# Designing a minibinder against the Clp protease proteolytic subunit

The target is the proteolytic subunit of the ATP-dependent Clp protease from Micrococcales.

Target sequence: MHTRSATSPPMFSDADESPPTTTIPESQRMLYAYRSVVFNGELRDENGMEIISRLVLLSAEDPRSDIHLWINSPGGSVPMMHAIADTIAALPNDVVTIAFGWAASAGQFVLSMGTTGKRLALPRARILLHQGSGGIGGAAADIELQGDDLREVRDSVLQRIAEATGKTHERIFEDSLRDRWFTAEEAIEYGLIDRVLTSPADLHAQIGGGR

Starting binder sequence: MLSDKEIEEMFDELFDLMYDFLSAENPEEFKEAAKDILEFLAELIPAVIESGNPLFARMINIIIKILKKMFEDYSEMLGDDDEFKEFFEKLFDN

This is the structural model for those sequences.
Amino acid sequence: MHTRSATSPPMFSDADESPPTTTIPESQRMLYAYRSVVFNGELRDENGMEIISRLVLLSAEDPRSDIHLWINSPGGSVPMMHAIADTIAALPNDVVTIAFGWAASAGQFVLSMGTTGKRLALPRARILLHQGSGGIGGAAADIELQGDDLREVRDSVLQRIAEATGKTHERIFEDSLRDRWFTAEEAIEYGLIDRVLTSPADLHAQIGGGR
Amino acid sequence: MLSDKEIEEMFDELFDLMYDFLSAENPEEFKEAAKDILEFLAELIPAVIESGNPLFARMINIIIKILKKMFEDYSEMLGDDDEFKEFFEKLFDN
Repeated sequence: MHTRSATSPPMFSDADESPPTTTIPESQRMLYAYRSVVFNGELRDENGMEIISRLVLLSAEDPRSDIHLWINSPGGSVPMMHAIADTIAALPNDVVTIAFGWAASAGQFVLSMGTTGKRLALPRARILLHQGSGGIGGAAADIELQGDDLREVRDSVLQRIAEATGKTHERIFEDSLRDRWFTAEEAIEYGLIDRVLTSPADLHAQIGGGR
Repeated sequence: MLSDKEIEEMFDELFDLMYDFLSAENPEEFKEAAKDILEFLAELIPAVIESGNPLFARMINIIIKILKKMFEDYSEMLGDDDEFKEFFEKLFDN
């Protein structure tokens, strides 16, 4: 099989398969300086790898300070969803996840996979739990799977949500059969997140990487 | 003797290979992409060690943990291919 590294790529290559390049928007570079990564919009292969590379780089630069992952997403690629969650779990840092618009499907999954006690939402954020976040609805372009394989993927995702919320797999399965929208306060009670940011002081502490 | 810039370019290539793995459309493509990643790591890891650069060392350690979880997440799709399992064990169990 062919490898891609047989020849050196141009220093400023804008390849689709590359990590983030110098063409990154200035606003994202400024957020990076504050140890913040933004998961905005539909999750695709390209922006998923961009998120992963920034998480890895922030961690390598400072393996102790909190990293902030801001989420405003309807979901998307299931492989990228799992890869981001695996990245969060692999980092020595605590990862503060913050829903700031809505978090649905892959977005809700990643939000709930943040460090326990550090999964947050802004007051008006909306969080959606449904079996699409279990992977079946979002996986069609990535892998053609048999029905039993699809069920196993869904059950694995629901099991991780059950662990993150402190609920049983059966409870998550039943609650996700139909779309269920949560306010930030309802999401706390359910266990999808830990806190709502309700004051400027709380927002400042979260940016500073405090406990 | 690779420079820091050359090693940075190797990390860029590693992320491209990870992109290929996550973009694969069938089990054969997953197996080939996983093998490409493991073979490339066999080149990158010695270069990082020789560099003595702690940033690269931390990056490689994090990426190896990510890859282990990714490959475990897709282990049933990668099948019971003995060649892949042996290659994986050589890299991650060393």

The site is a largely helical surface where the target's nonpolar Met49, Val56, Leu57, Met80 and Ala83 are bordered by acidic Asp45, Glu46, Glu61 and Asp86. The 94-residue binder meets it mainly through helices 1 and 3. All structures and binding effects here are computed, not measured.

Each step makes substitutions in the parent sequence, the best design up to that point.

## 1. Y19L + L22F + A24S + D73R

The Y19L + L22F + A24S + D73R variant shows better predicted binding. The binder's Asp73 sat near the target's Asp86, like charge against like. Arg73 forms a salt bridge there and rests on the target's His82, although it lies near the target's Arg160.

The binder's Phe22 keeps leucine's contacts with target Met80 and Ala83 and also reaches Met49 and Ile52. Its Leu19 gives up tyrosine's hydrogen bond to target Glu46, and its Ser24 makes no lasting contact. Charge pairing and fuller nonpolar packing are plausible causes, though neither is isolated. This variant becomes the parent sequence.

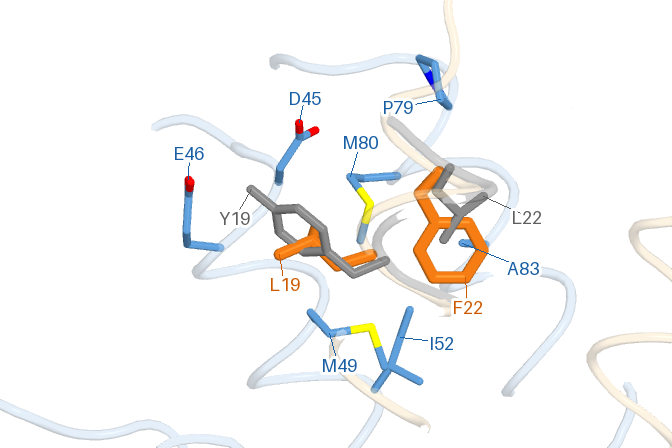
Y19L and L22F near target Met49, Met80 and Ala83, with old side chains in gray, new ones in orange and target residues in blue. Throughout, dashed lines are the polar contacts of just the one model drawn; the discussion ignores those that don't recur across predictions.

## 2. D12F + R58I + I66M + K69I

The D12F + R58I + I66M + K69I variant's predicted affinity sinks far below that of the parent sequence. No reliable bound arrangement emerges, so only the old contacts offer clues. The binder's Arg58 donated a hydrogen bond to the backbone of target Ala60, which an isoleucine side chain cannot do. Its Ile66 lay against target Thr87, and its Lys69 against Asp86, Ala89 and Ala90. Disturbing any of these could contribute.

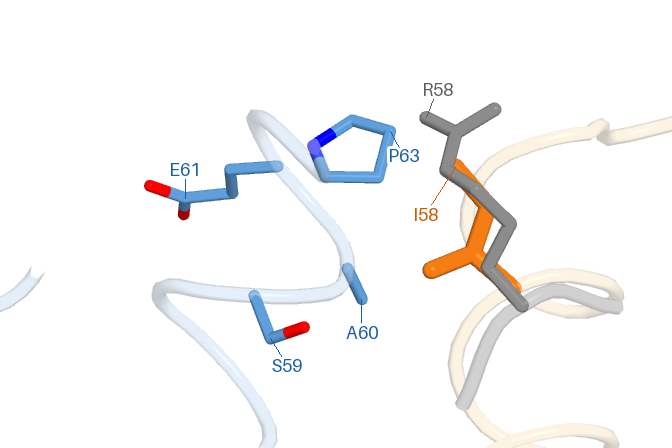
R58I near target Ala60 and Pro63, with the variant laid onto the earlier pose.

## 3. I62L + M70I

For binding to the target, I62L + M70I is predicted to be beneficial. The binder's Leu62 keeps isoleucine's contact with target Val56 and trades Ser59 and Ala60 for Leu91. Its Ile70 only grazes target Asp86, where methionine packed, while its Phe22 exchanges target Ile52 for Pro79. Leucine branches farther from the backbone than isoleucine and may fit this nonpolar patch better, but the two substitutions cannot be separated. Both are carried forward.

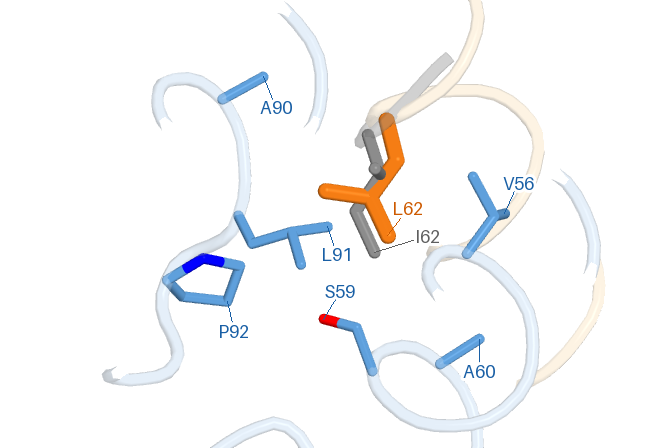
I62L beside target Val56, Ser59, Ala60 and Leu91.

## 4. D12Y + F22E + K65N + K69R

With D12Y + F22E + K65N + K69R, binding is expected to decrease sharply, and the binder cannot be placed with confidence. F22E puts a carboxylate where a ring lay against the target's Met49, Pro79, Met80 and Ala83, and burying charge there is probably costly. The other substitutions alter binder residues that touched the target's Pro10, Met11, Asp86 and Ala90, so they may share responsibility.

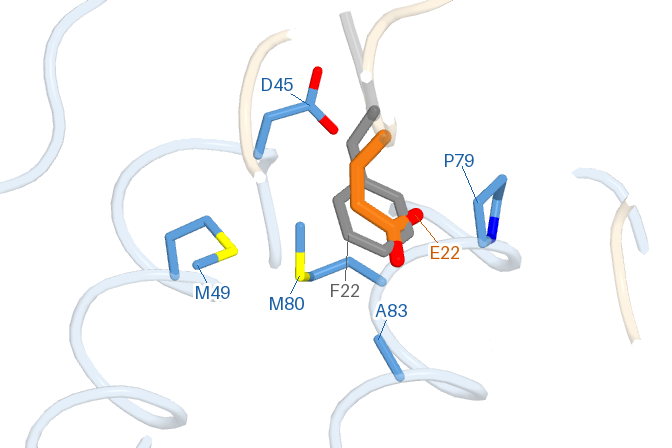
F22E near target Met49, Pro79, Met80 and Ala83, with the variant laid onto the earlier pose.

## 5. E8I + F22P + L55Y + Y74N

The E8I + F22P + L55Y + Y74N variant shows much poorer predicted binding, with no dependable model of the complex. Proline removes the binder's Phe22 ring and, lacking a backbone amide hydrogen, may distort helix 1. Tyrosine may also crowd the target's Ala60 and Glu61, where the binder's Leu55 sat. Both explanations remain inferences.

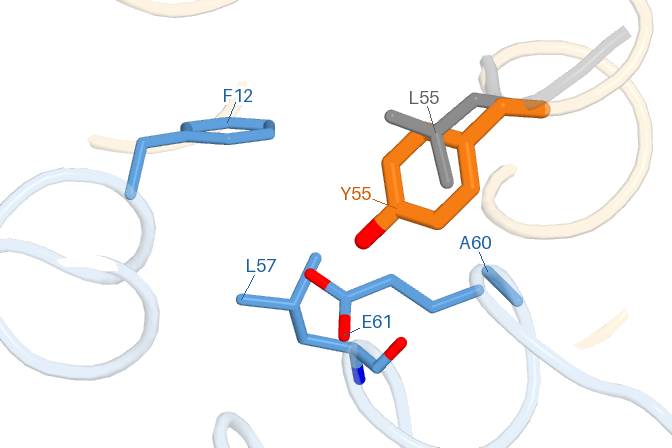
L55Y near target Ala60 and Glu61, with the variant laid onto the earlier pose.

## 6. L55M + K65V

The L55M + K65V variant's computed affinity stays about level with that of the parent sequence. The binder's Met55 covers target Ala60 and Glu61 as leucine did. Its Val65 still touches target Ala90 but loses lysine's hydrogen bond to that backbone, which suggests the bond is dispensable. Neither substitution is kept.

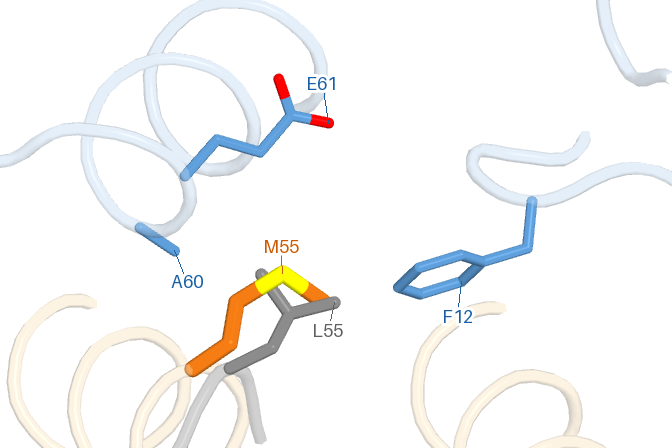
L55M beside target Phe12, Ala60 and Glu61.

## 7. F15M + D16Q + M59Y + K69I

For binding, F15M + D16Q + M59Y + K69I is predicted to be strongly detrimental. In the parent sequence, the binder's Phe15 covered target Met49 and Ser53, and its Met59 covered Val56, Leu57 and Ala60. The binder now shifts, bringing Met15 and Tyr59 against the target's C-terminal stretch around His204 and Ile207. Tyr59 gains a hydrogen bond to His204, but this apparently cannot make up for the nonpolar surface left behind.

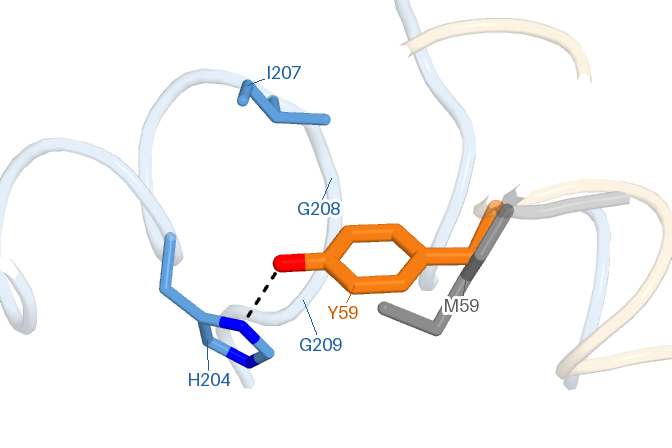
M59Y near target His204, Ile207 and Gly208, with the old binder laid onto the new pose.

## 8. L19H + R73Q

After L19H + R73Q, binding is expected to fall steeply relative to the parent sequence. The binder shifts, although its His19 still meets target Asp45, Glu46 and Met49. Its neutral Gln73 only brushes target His82 and Asp86, and the salt bridge is gone. That loss is a likely cause, though histidine may also suit the target's Met49 less well than leucine.

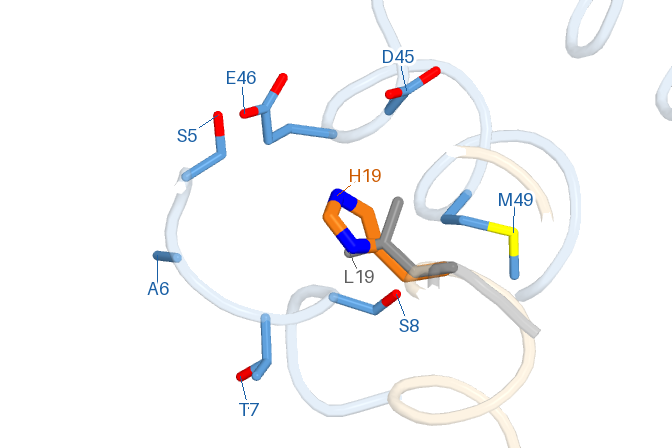
L19H beside target Asp45, Glu46 and Met49.

## 9. E8Q + F15Y + L55M + I66E

The E8Q + F15Y + L55M + I66E variant shows far weaker modelled binding. The binder docks differently, with its Tyr15 leaving the target's Met49 and Ser53 for Leu150 and Arg151. Since L55M was tolerated in step 6, suspicion falls elsewhere. I66E would put a negative charge against target Thr87, next to Asp86, and F15Y adds a hydroxyl to a closely packed ring.

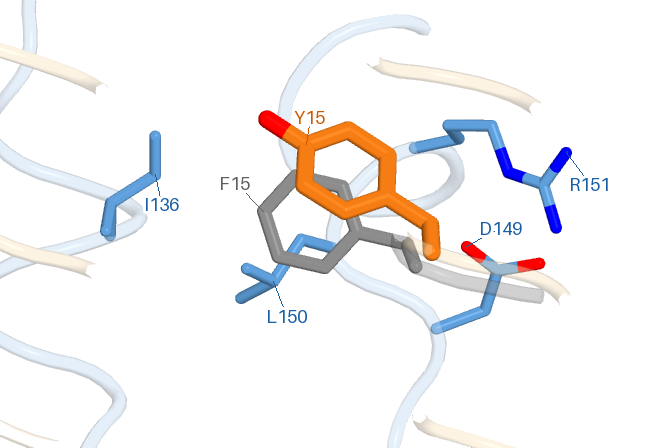
F15Y near target Leu150 and Arg151, with the old binder laid onto the new pose.

## 10. L19Y + L62I + R73D + L91V

The L19Y + L62I + R73D + L91V variant's predicted affinity drops well below that of the parent sequence. Three substitutions restore starting residues, and binder position 91 stays clear of the target. The binder's Tyr19 regains its hydrogen bond to target Glu46, and its Ile62 regains Ser59 and Ala60. However, its Asp73 again faces the target's Asp86. As in step 8, lost charge pairing may be decisive, although position 19 changes both times.

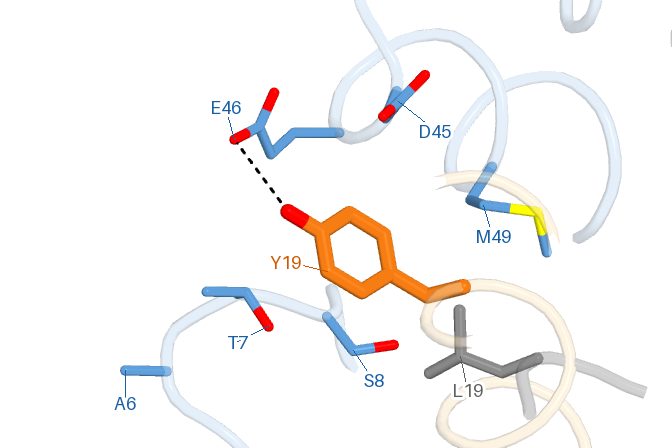
L19Y beside target Asp45, Glu46 and Met49.

## 11. E25Q + K35R + I49E + K69S

For binding, E25Q + K35R + I49E + K69S is computed to be beneficial. Binder positions 25, 35 and 49 make no persistent target contact before or after. The binder's Ser69 touches target Asp86 as lysine did, and its Ile63 gains contact with target Val56. A small residue at 69 may let helix 3 settle closer, but the contacts do not establish the cause. This variant becomes the parent sequence.

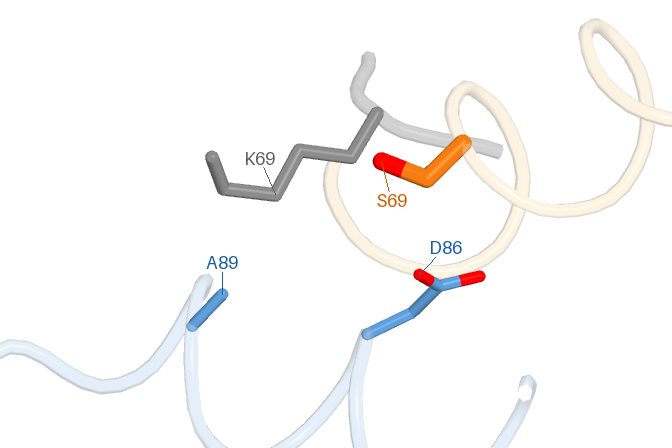
K69S beside target Asp86 and Ala89.

## 12. L17S + P27A

With L17S + P27A, binding is expected to stay roughly level. Neither binder position engages the target consistently in either form, which fits the neutral result. The parent sequence is retained.

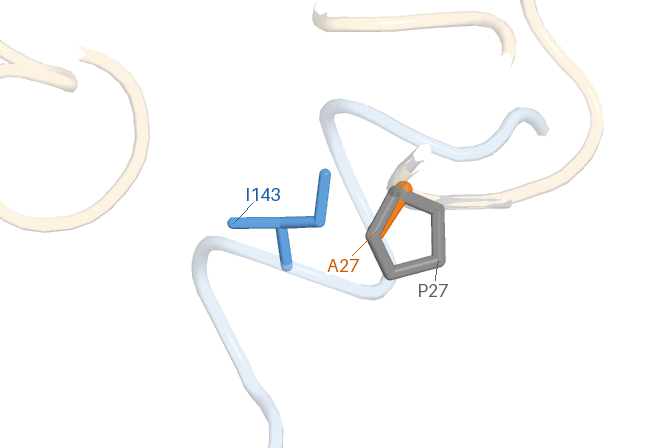
P27A and target Ile143, with the old binder laid onto the new pose.

## 13. F22A + P27E + E32S + L55H

The F22A + P27E + E32S + L55H variant shows much poorer predicted binding. The binder shifts, and its Ala22 touches only target Asp45, leaving Met49, Pro79, Met80 and Ala83 without the ring. Its His55 keeps leucine's contacts, and its positions 27 and 32 remain off the interface. Together with steps 4 and 5, this points to a need for nonpolar bulk at position 22.

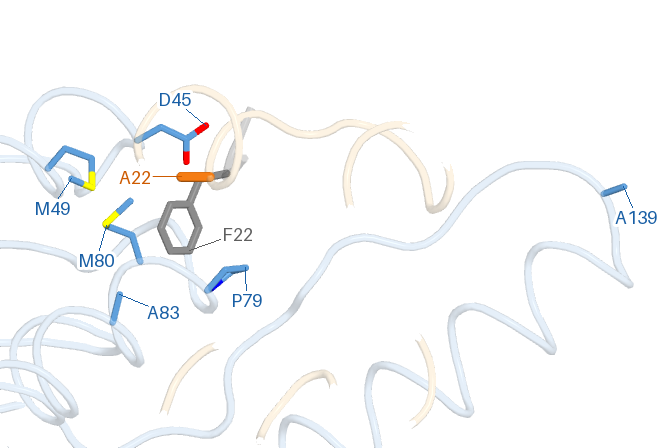
F22A beside target Asp45, Met49, Pro79, Met80 and Ala83.

## 14. F21Y + F40W

The F21Y + F40W variant's modelled affinity sinks below that of the parent sequence. Neither position holds a contact with the target, yet the binder's Ile63 loses target Val56. The larger rings may disturb the binder's own packing, but the contacts leave this unexplained.

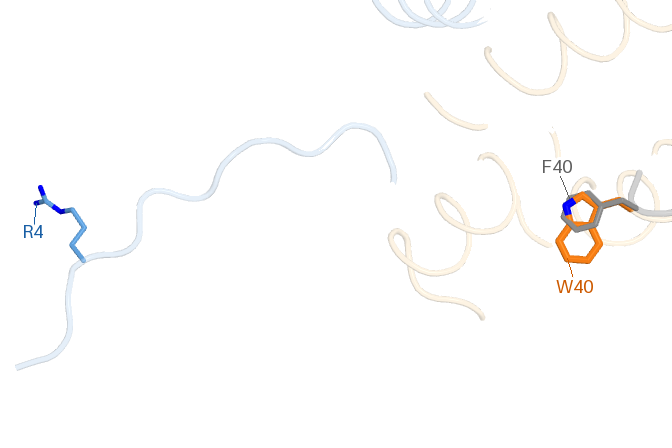
F40W shown with target Arg4.

## 15. L19N + F21I + F40W + K65Y

For binding, L19N + F21I + F40W + K65Y is predicted to be highly detrimental. The binder shifts. Its polar Asn19 keeps target Asp45 and Met49 but loses Glu46, and its Tyr65 forfeits the hydrogen bond to target Ala90. That bond seemed dispensable in step 6, so poorer packing at position 19, tyrosine's bulk, or internal changes at 21 and 40 are likelier causes.

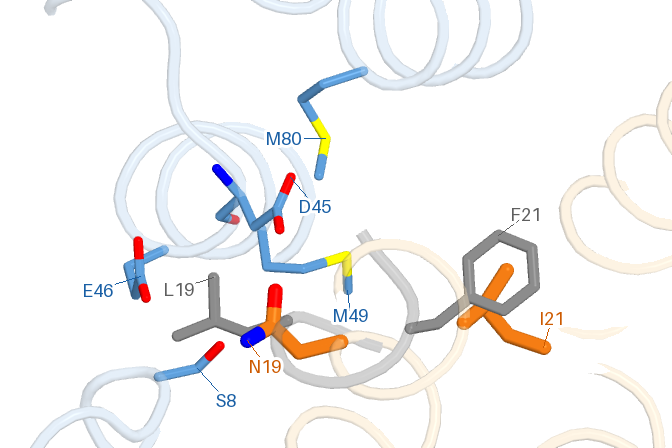
L19N and F21I, shown with target Asp45, Glu46, Met49 and Met80.

## What the target asks of a binder

The best design is that of step 11, predicted to bind far better than the start through a confidently modelled interface. It carries Y19L + L22F + A24S + E25Q + K35R + I49E + I62L + K69S + M70I + D73R.

Final sequence: MLSDKEIEEMFDELFDLMLDFFSSQNPEEFKEAARDILEFLAELIPAVEESGNPLFARMINLIIKILKSIFERYSEMLGDDDEFKEFFEKLFDN

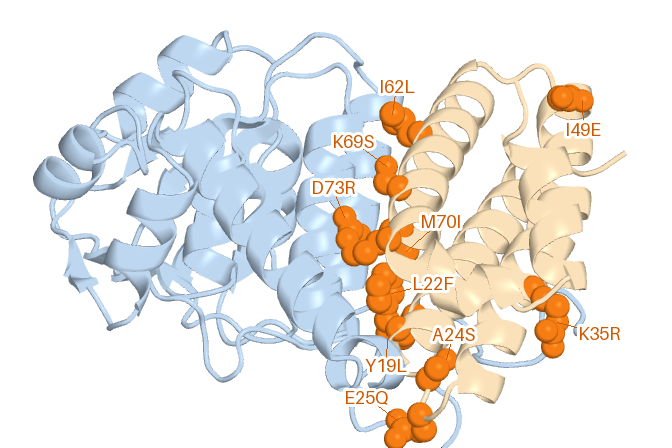
The final complex, with the target pale blue, the binder pale orange and side chains that differ from the start as orange spheres.

Although no substitution is tested alone, the predictions favor a nonpolar center with matched polar edges. On binder helix 1, Phe15, Met18 and Leu19 gather around target Met49, while Phe22 extends over Pro79, Met80 and Ala83. On binder helix 3, Met59, Leu62 and Ile63 cover target Val56, and Ile66 meets Thr87. At the edges, the favored binder has Arg58 bonded to the backbone of target Ala60, and a small Ser69 and a positive Arg73 facing target Asp86.

The predictions disfavor variants that put charge, proline or alanine at binder position 22, polar residues at 19, acids at 66 or 73, or larger rings at 21 and 40, even though those last two lie outside the interface.